User: A phenylalanine juts from a helix of RNA pyrophosphohydrolase, next to a second one, at the site a minibinder is modelled to cover. What makes a design better against this surface?

The target sequence is: MEKKRYRPNVAAIVLSSNYPKKVEFFIAARSDVPDSWQFPQGGIDKGESPKEALLRELKEEIGTDKIEIIAEFPEWVSYDFPKKIAKKMYPYDGQTQKYFLVKLKPEAKIDLDTKEPEFNDYKFVPYKDLFHYVTFFKRPVYKKVLEYFKKEGYF

The starting binder, 81 residues long, is: MAERFEFDMKVDGEEAEVSVSKDELIIRYDGRTFRYDAETGESNFGILIKSENELRIFLDLVQFLQAVREDPDLLEELSIN

Backbone model:
């Protein structure tokens, strides 16, 4: 009996520093795929907690770790890789993500010109506009997570 | 899910033609045809992938197929757009 191993990952739903007065979501355009808007995300390194990885990834991807954690999605969101896909994915059979809802602190400054840039543009959008921008193949998972936070009253 | 959902996207400046059905993902890109069977987990990605960027993007499409297989109503909602 084999158990699948999932590469651990964090994803951040980032609200502007005007939350809760204004409910606006950070989305960023990937440098490698034009018009592909998404939330920041990244792998959890060996020995890191999910919260430690969250701060490190935000610093690396959007230039700031000055955030306040508002909530966590209660489940890890997983998917399986195709079998024997590539050596660089060894030993993992899939990926699992922990989603955080966070707010930027007023002093936070976004800077996409990082050491290894992931994104080349960003914007803040209200919830009603979010799925007009988000890459459609990201929408099923994003909708599941965001509807949970909405039902729980965070926005 | 008998229906096939097709669209185009750009990857590194080149157009990729993507086809998704209940159990299958097909990507035609840069003269290569990538296939993934969600029922068996089999693919030819390991033979055809040339870059980390291709792998990252195509894995996003794998996740998409698996998400809609778990909740078929999501595909209906997306096909309206």

Expert: That residue is the target's F136, which forms a hydrophobic patch with F137 and P140. Nearby on the target are the basic R30 and K138, and another patch made of Y79, F81, P82 and I85. The binder lays its helix across the site, flanked by strands and loops. All structures and binding outcomes here are computed predictions, not measurements.

User: Binder M9, on the first strand, touches target F137, and L59, on the helix, touches target F81 and P82. What does M9→K/L59→R do?

Expert: Predicted affinity is far lower, and the binder has no reliable placement, so the start remains the running best. Putting charges against hydrophobic patches is probably costly, though this trial cannot divide the blame between the edits.

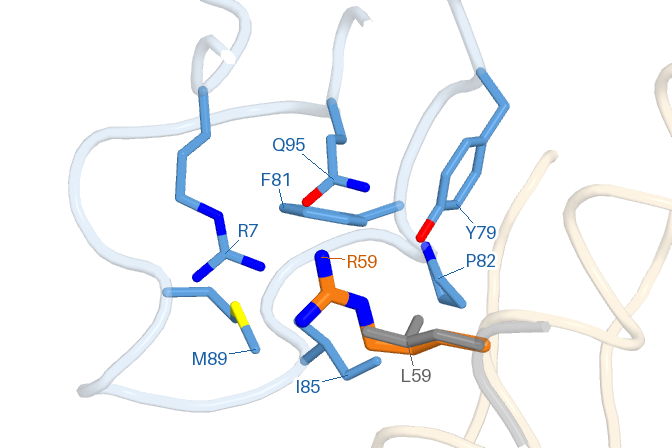
L59→R, with the variant laid onto the earlier pose, showing the old side chain in gray, the new in orange, and target residues including Y79, F81, P82 and I85 in blue. Only one of the repeated predictions is pictured each time, with dashes for its possible hydrogen bonds; the discussion ignores those that don't recur across predictions.

User: Binder S43 sits in a loop against target P82. How about S43→G?

Expert: It is expected to hurt, and serine stays. Glycine makes no lasting contact with the target. The likely cost is lost packing against the proline, perhaps along with a floppier loop.

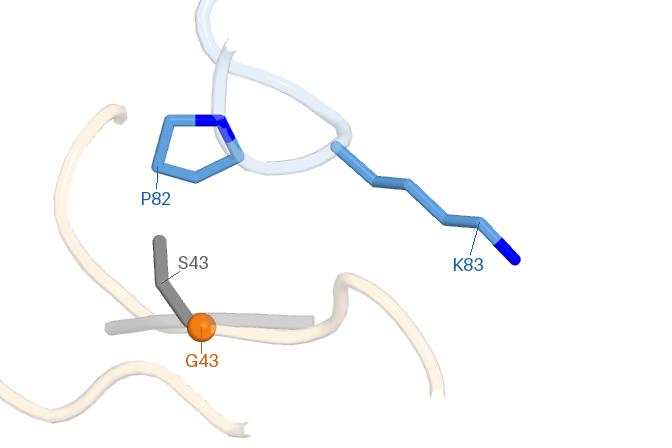
S43→G beside target P82 and K83.

User: What if L59→S alone replaces the leucine resting on target F81 and P82?

Expert: Predicted affinity is much lower, so the edit is dropped. Again no dependable bound arrangement emerges. Serine is small and polar, whereas arginine is long and charged, and both results fit the idea that this patch needs a sizeable nonpolar side chain.

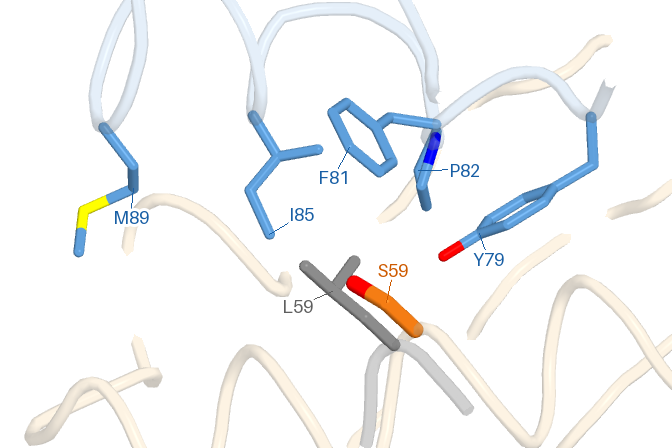
L59→S among target Y79, F81, P82, I85 and M89.

User: On the binder's first strand, F7 lies against target F136. What comes of F7→Y?

Expert: This edit is expected to help, and it enters the running best. Tyrosine still meets F136. Binder M9 now reaches target V33 and binder L61 reaches F136, while binder L78 leaves target P140. The gain may reflect the neighbours settling differently, since the added hydroxyl shows no hydrogen bond to the target.

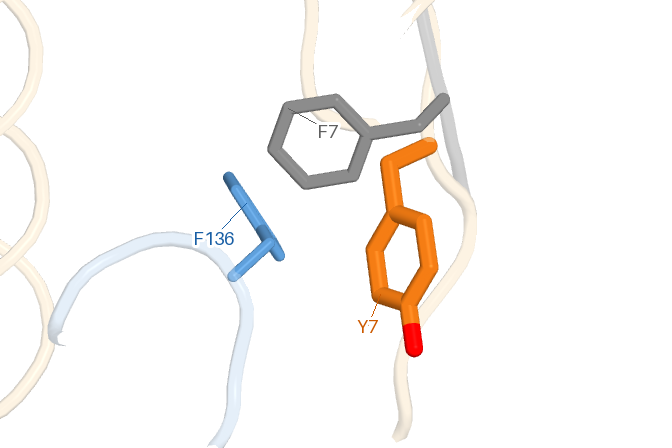
F7→Y next to target F136.

User: Binder G41, in a loop, shares a backbone hydrogen bond with target K83. Does G41→H matter?

Expert: Predicted affinity is about the same, so glycine is retained. Histidine keeps the backbone bond and adds packing against K83. Contact with a flexible lysine may simply be worth little here.

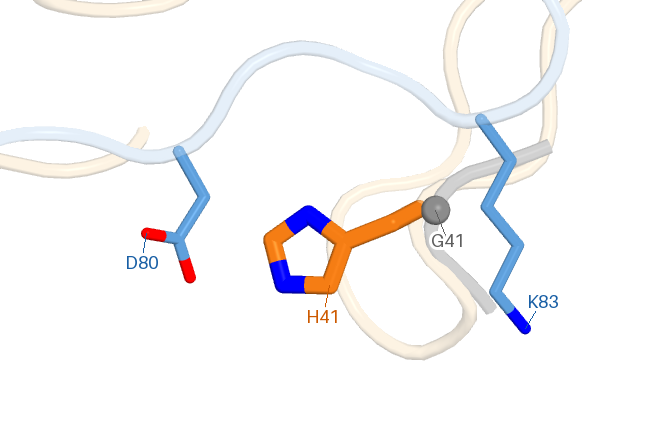
G41→H near target D80 and K83.

User: And Y7→L, at the binder tyrosine that touches target F136?

Expert: It is expected neither to help nor to hurt, and Y7 stays. Leucine also rests on F136, which suggests that this position requires neither a ring nor a hydroxyl.

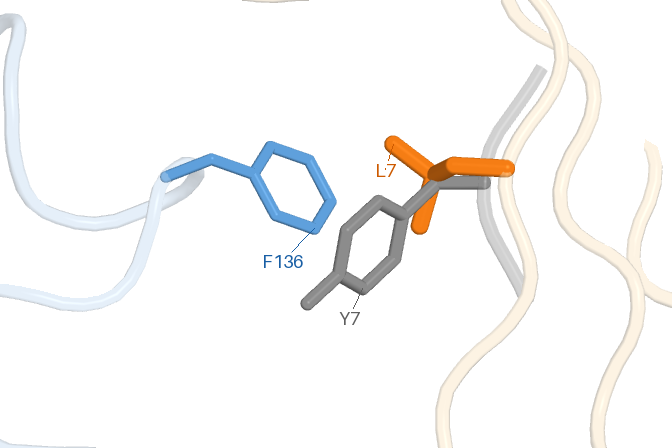
Y7→L beside target F136.

User: Binder I49 is a loop residue with no stable target contact. What happens with I49→R?

Expert: Predicted affinity hardly moves, and the running best stands. Arginine finds no steady partner either. Some contacts shift elsewhere, but the position is probably too far from the target for its charge to count.

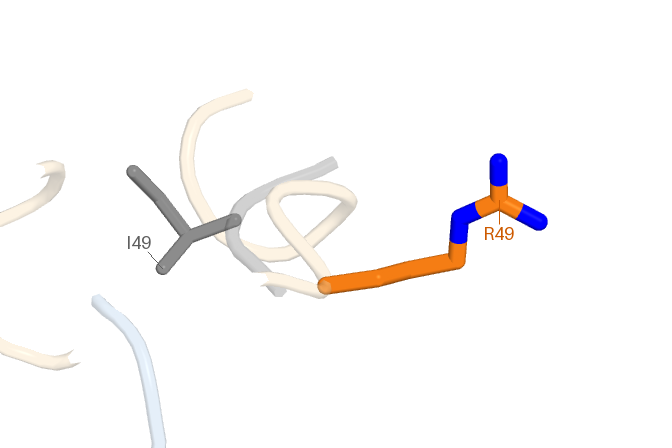
I49→R, with the old binder laid onto the new pose and no target residue near enough to draw.

User: In the binder helix, N53 touches and hydrogen-bonds to target D32, while L61 lies on target F136 and F137. How does N53→Y/L61→I fare?

Expert: The pair is expected to hurt badly and is discarded. Y53 leans on target D32 and V33 without the hydrogen bond, and I61 keeps only F137. Binder D12 also loses its backbone bond to D32, and binder D60 its packing on F137. The lost bonds could be responsible, as could a β-branched isoleucine fitting poorly in the helix, but neither edit is tested alone.

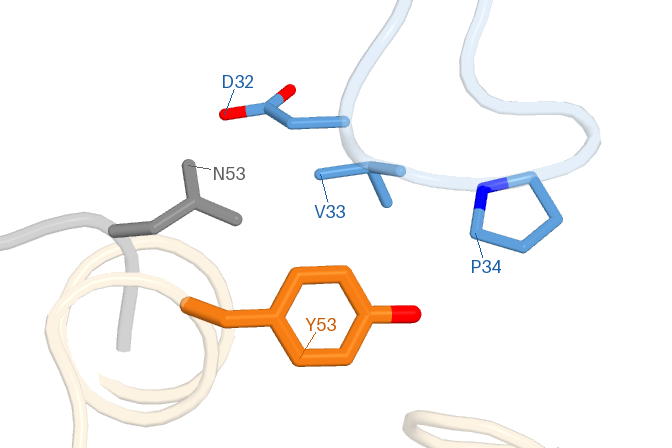
N53→Y against target D32, V33 and P34.

User: Back at binder G41, with its backbone bond to target K83, what about G41→Q?

Expert: No real change in affinity is predicted, and glycine remains. Glutamine preserves the bond and lies against K83, as histidine does. A bond made through the backbone would explain why all three residues serve.

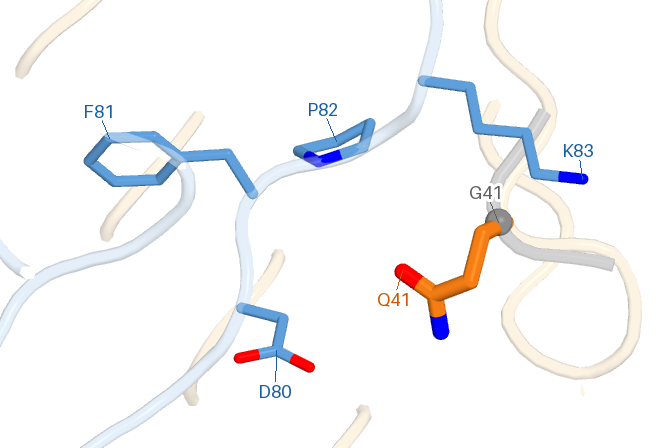
G41→Q alongside target D80, F81, P82 and K83.

User: Binder F5, on the first strand, also touches target F136. What does F5→I do?

Expert: Predicted affinity stays level, and the edit is not carried forward. Isoleucine has no persistent target contact, so the F5 contact looks dispensable, perhaps because other binder residues already cover F136.

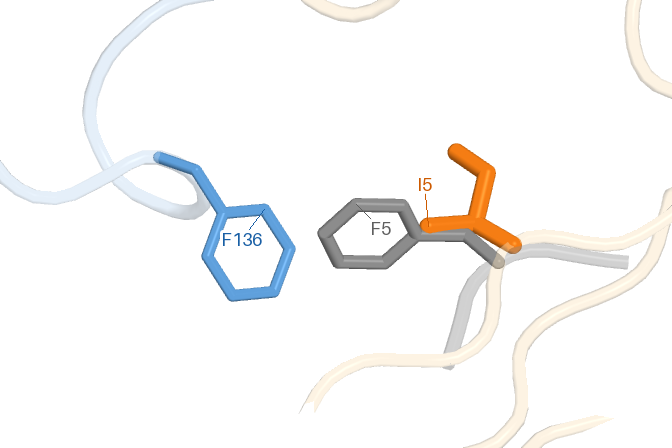
F5→I near target F136.

User: Further along that strand, K10 rests on target P34. How about K10→I?

Expert: It is expected to make little difference, so lysine stays. Isoleucine touches P34 too. Presumably the hydrocarbon part of lysine already supplies what this contact needs.

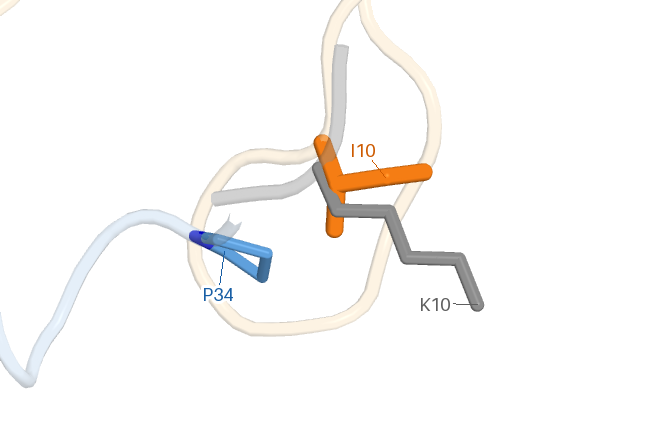
K10→I next to target P34.

User: Binder G46, in a loop, only grazes target K84. What follows from G46→E?

Expert: Predicted affinity is higher, and E46 joins Y7 in the running best. Glutamate lies against K84, and an acid plausibly suits a surface bearing target K84 and K88. Other shifts may contribute: binder M9 replaces F5 on target F136, and binder L74 and L78 reach target K143 and P140, respectively.

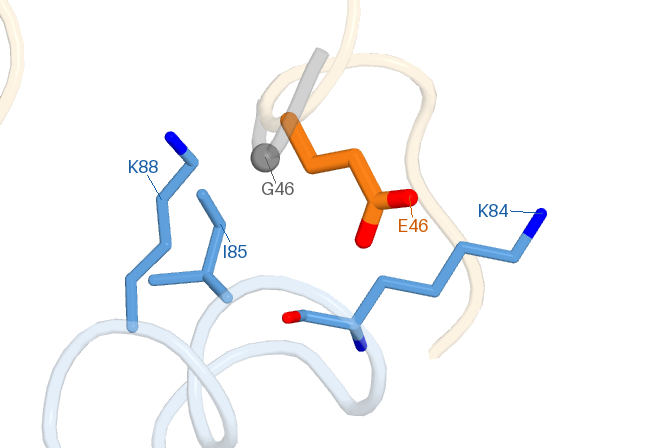
G46→E with target K84, I85 and K88.

User: With E46 in place, binder Y7 still touches target F136. What does the reversal Y7→F do?

Expert: It is expected to hurt, so tyrosine is kept. F7 has no steady hold on the target, and binder M9 and L61 lose F136, although F5 regains it. This agrees with the earlier comparison of the two rings, and hints that phenylalanine here seats its neighbours less well.

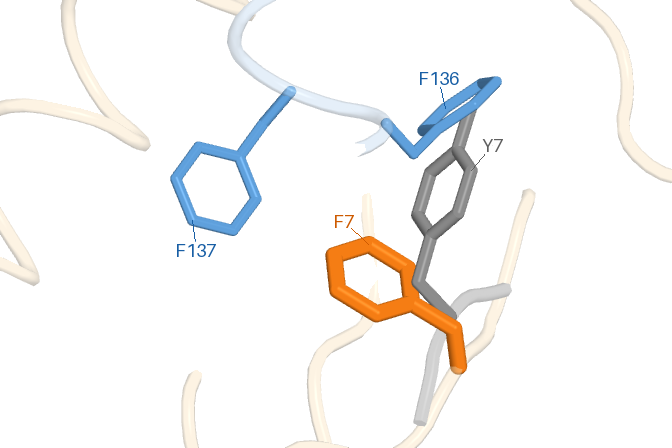
Y7→F near target F136 and F137.

User: And Y7→Q, at that same contact with target F136?

Expert: Predicted affinity is essentially unchanged, and Y7 remains. Glutamine touches F136, and binder F5 returns to it. Tyrosine, leucine and glutamine thus all serve, and the contacts do not fully explain why phenylalanine does worse.

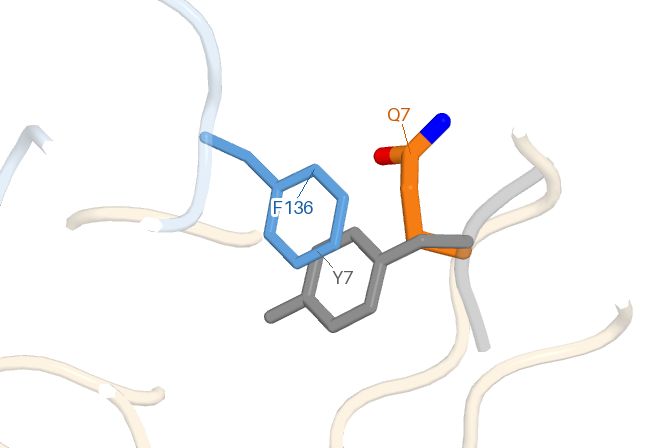
Y7→Q beside target F136.

User: A67, on the binder helix, touches target P140. How does A67→L fare?

Expert: Leucine is expected to help and becomes part of the running best. It spans target P140 and V141, probably filling hydrophobic space that alanine leaves open. The binder's tail also rearranges. L74 reaches target K144, and E76 and E77 form backbone hydrogen bonds to target K143, while E77 gives up its salt bridge there and L78 leaves target R139 and P140.

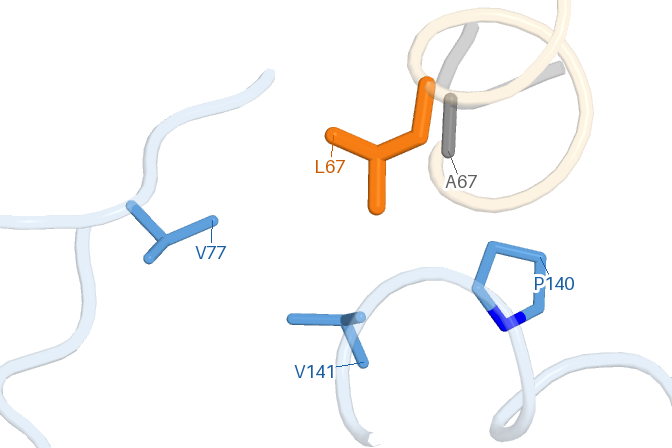
A67→L among target V77, P140 and V141.

User: Binder D12, in a loop, has a backbone bond to target D32. D60, on the helix, forms salt bridges with target R30 and K138 and touches F137. What about D12→N/D60→E?

Expert: Together they give higher predicted affinity, and both are carried forward. Each new residue keeps its predecessor's contacts, while binder M9, I57 and V62 gain target V33, D32 and Y79, respectively. Asparagine may ease repulsion from D32, and the longer glutamate may reach the basic pair more comfortably. Neither edit can be credited separately.

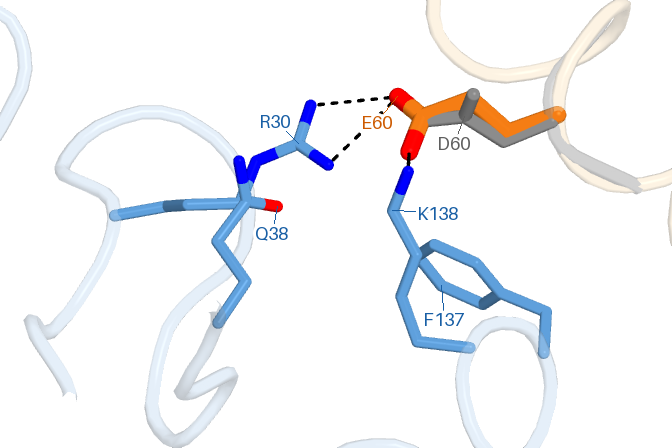
D60→E with target R30, Q38, F137 and K138.

User: Binder E60 holds those salt bridges, and L74, in the tail, lies on target P140, K143 and K144. What does E60→N/L74→E do?

Expert: Predicted affinity is lower, and the running best is unchanged. N60 still touches target F137 and hydrogen-bonds to K138, but the salt bridges are gone. E74 trades its packing for a salt bridge with K143. That probably repays too little of what is lost, though either edit could account for the drop.

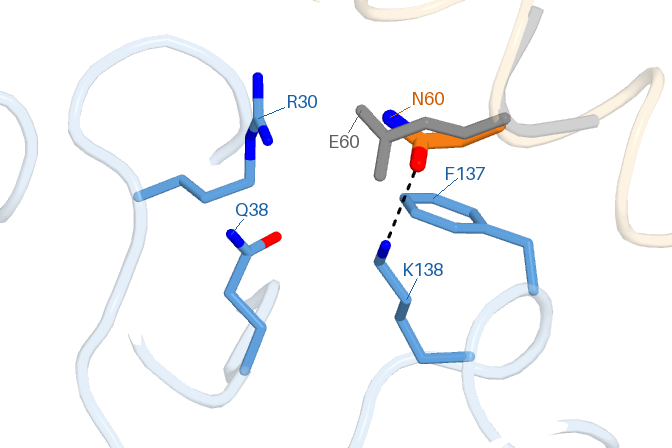
E60→N with target R30, Q38, F137 and K138.

User: Which design is best overall?

Expert: It carries F7→Y/D12→N/G46→E/D60→E/A67→L. Its predicted affinity is far higher than the start's, and its interface is modelled with confidence.

Its sequence is: MAERFEYDMKVNGEEAEVSVSKDELIIRYDGRTFRYDAETGESNFEILIKSENELRIFLELVQFLQLVREDPDLLEELSIN

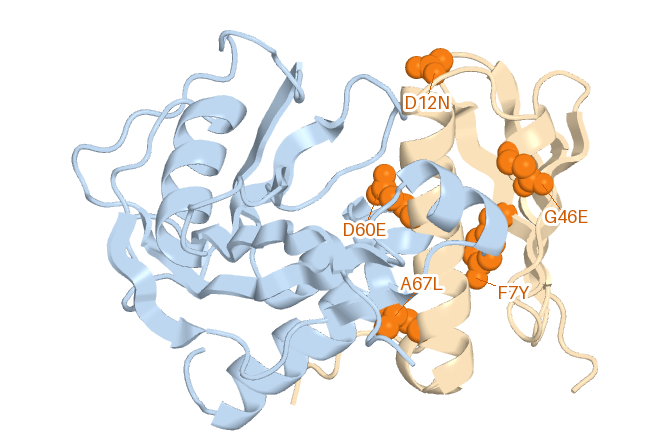
The whole final complex, with the target pale blue, the binder pale orange, and side chains that differ from the start as orange spheres.

User: So what does this target want from a binder?

Expert: The predictions favor a helix that covers both hydrophobic patches. Binder L59 sits on target Y79, F81 and P82, binder L61 and F64 cover target F136 and F137, and leucine at 67 does better than alanine against target P140 and V141.

Around that core, they favor acids facing basic residues: binder E46 by target K84, and binder E60 by target R30 and K138. Near target D32, the best design places the neutral hydrogen-bonding residues N12 and N53. The evidence for binder positions 12, 53, 60, 61 and 74 comes only from paired edits, so it is less certain.

Binder position 7 accepts tyrosine, leucine or glutamine, and positions 5, 10, 41 and 49 tolerate the replacements tried. The predictions argue against phenylalanine at 7, glycine at 43, and giving up the acid at 60 together with the leucine at 74. They argue most strongly against pairing tyrosine at 53 with isoleucine at 61, placing positive charges at both 9 and 59, or swapping the leucine at 59 for a small polar residue.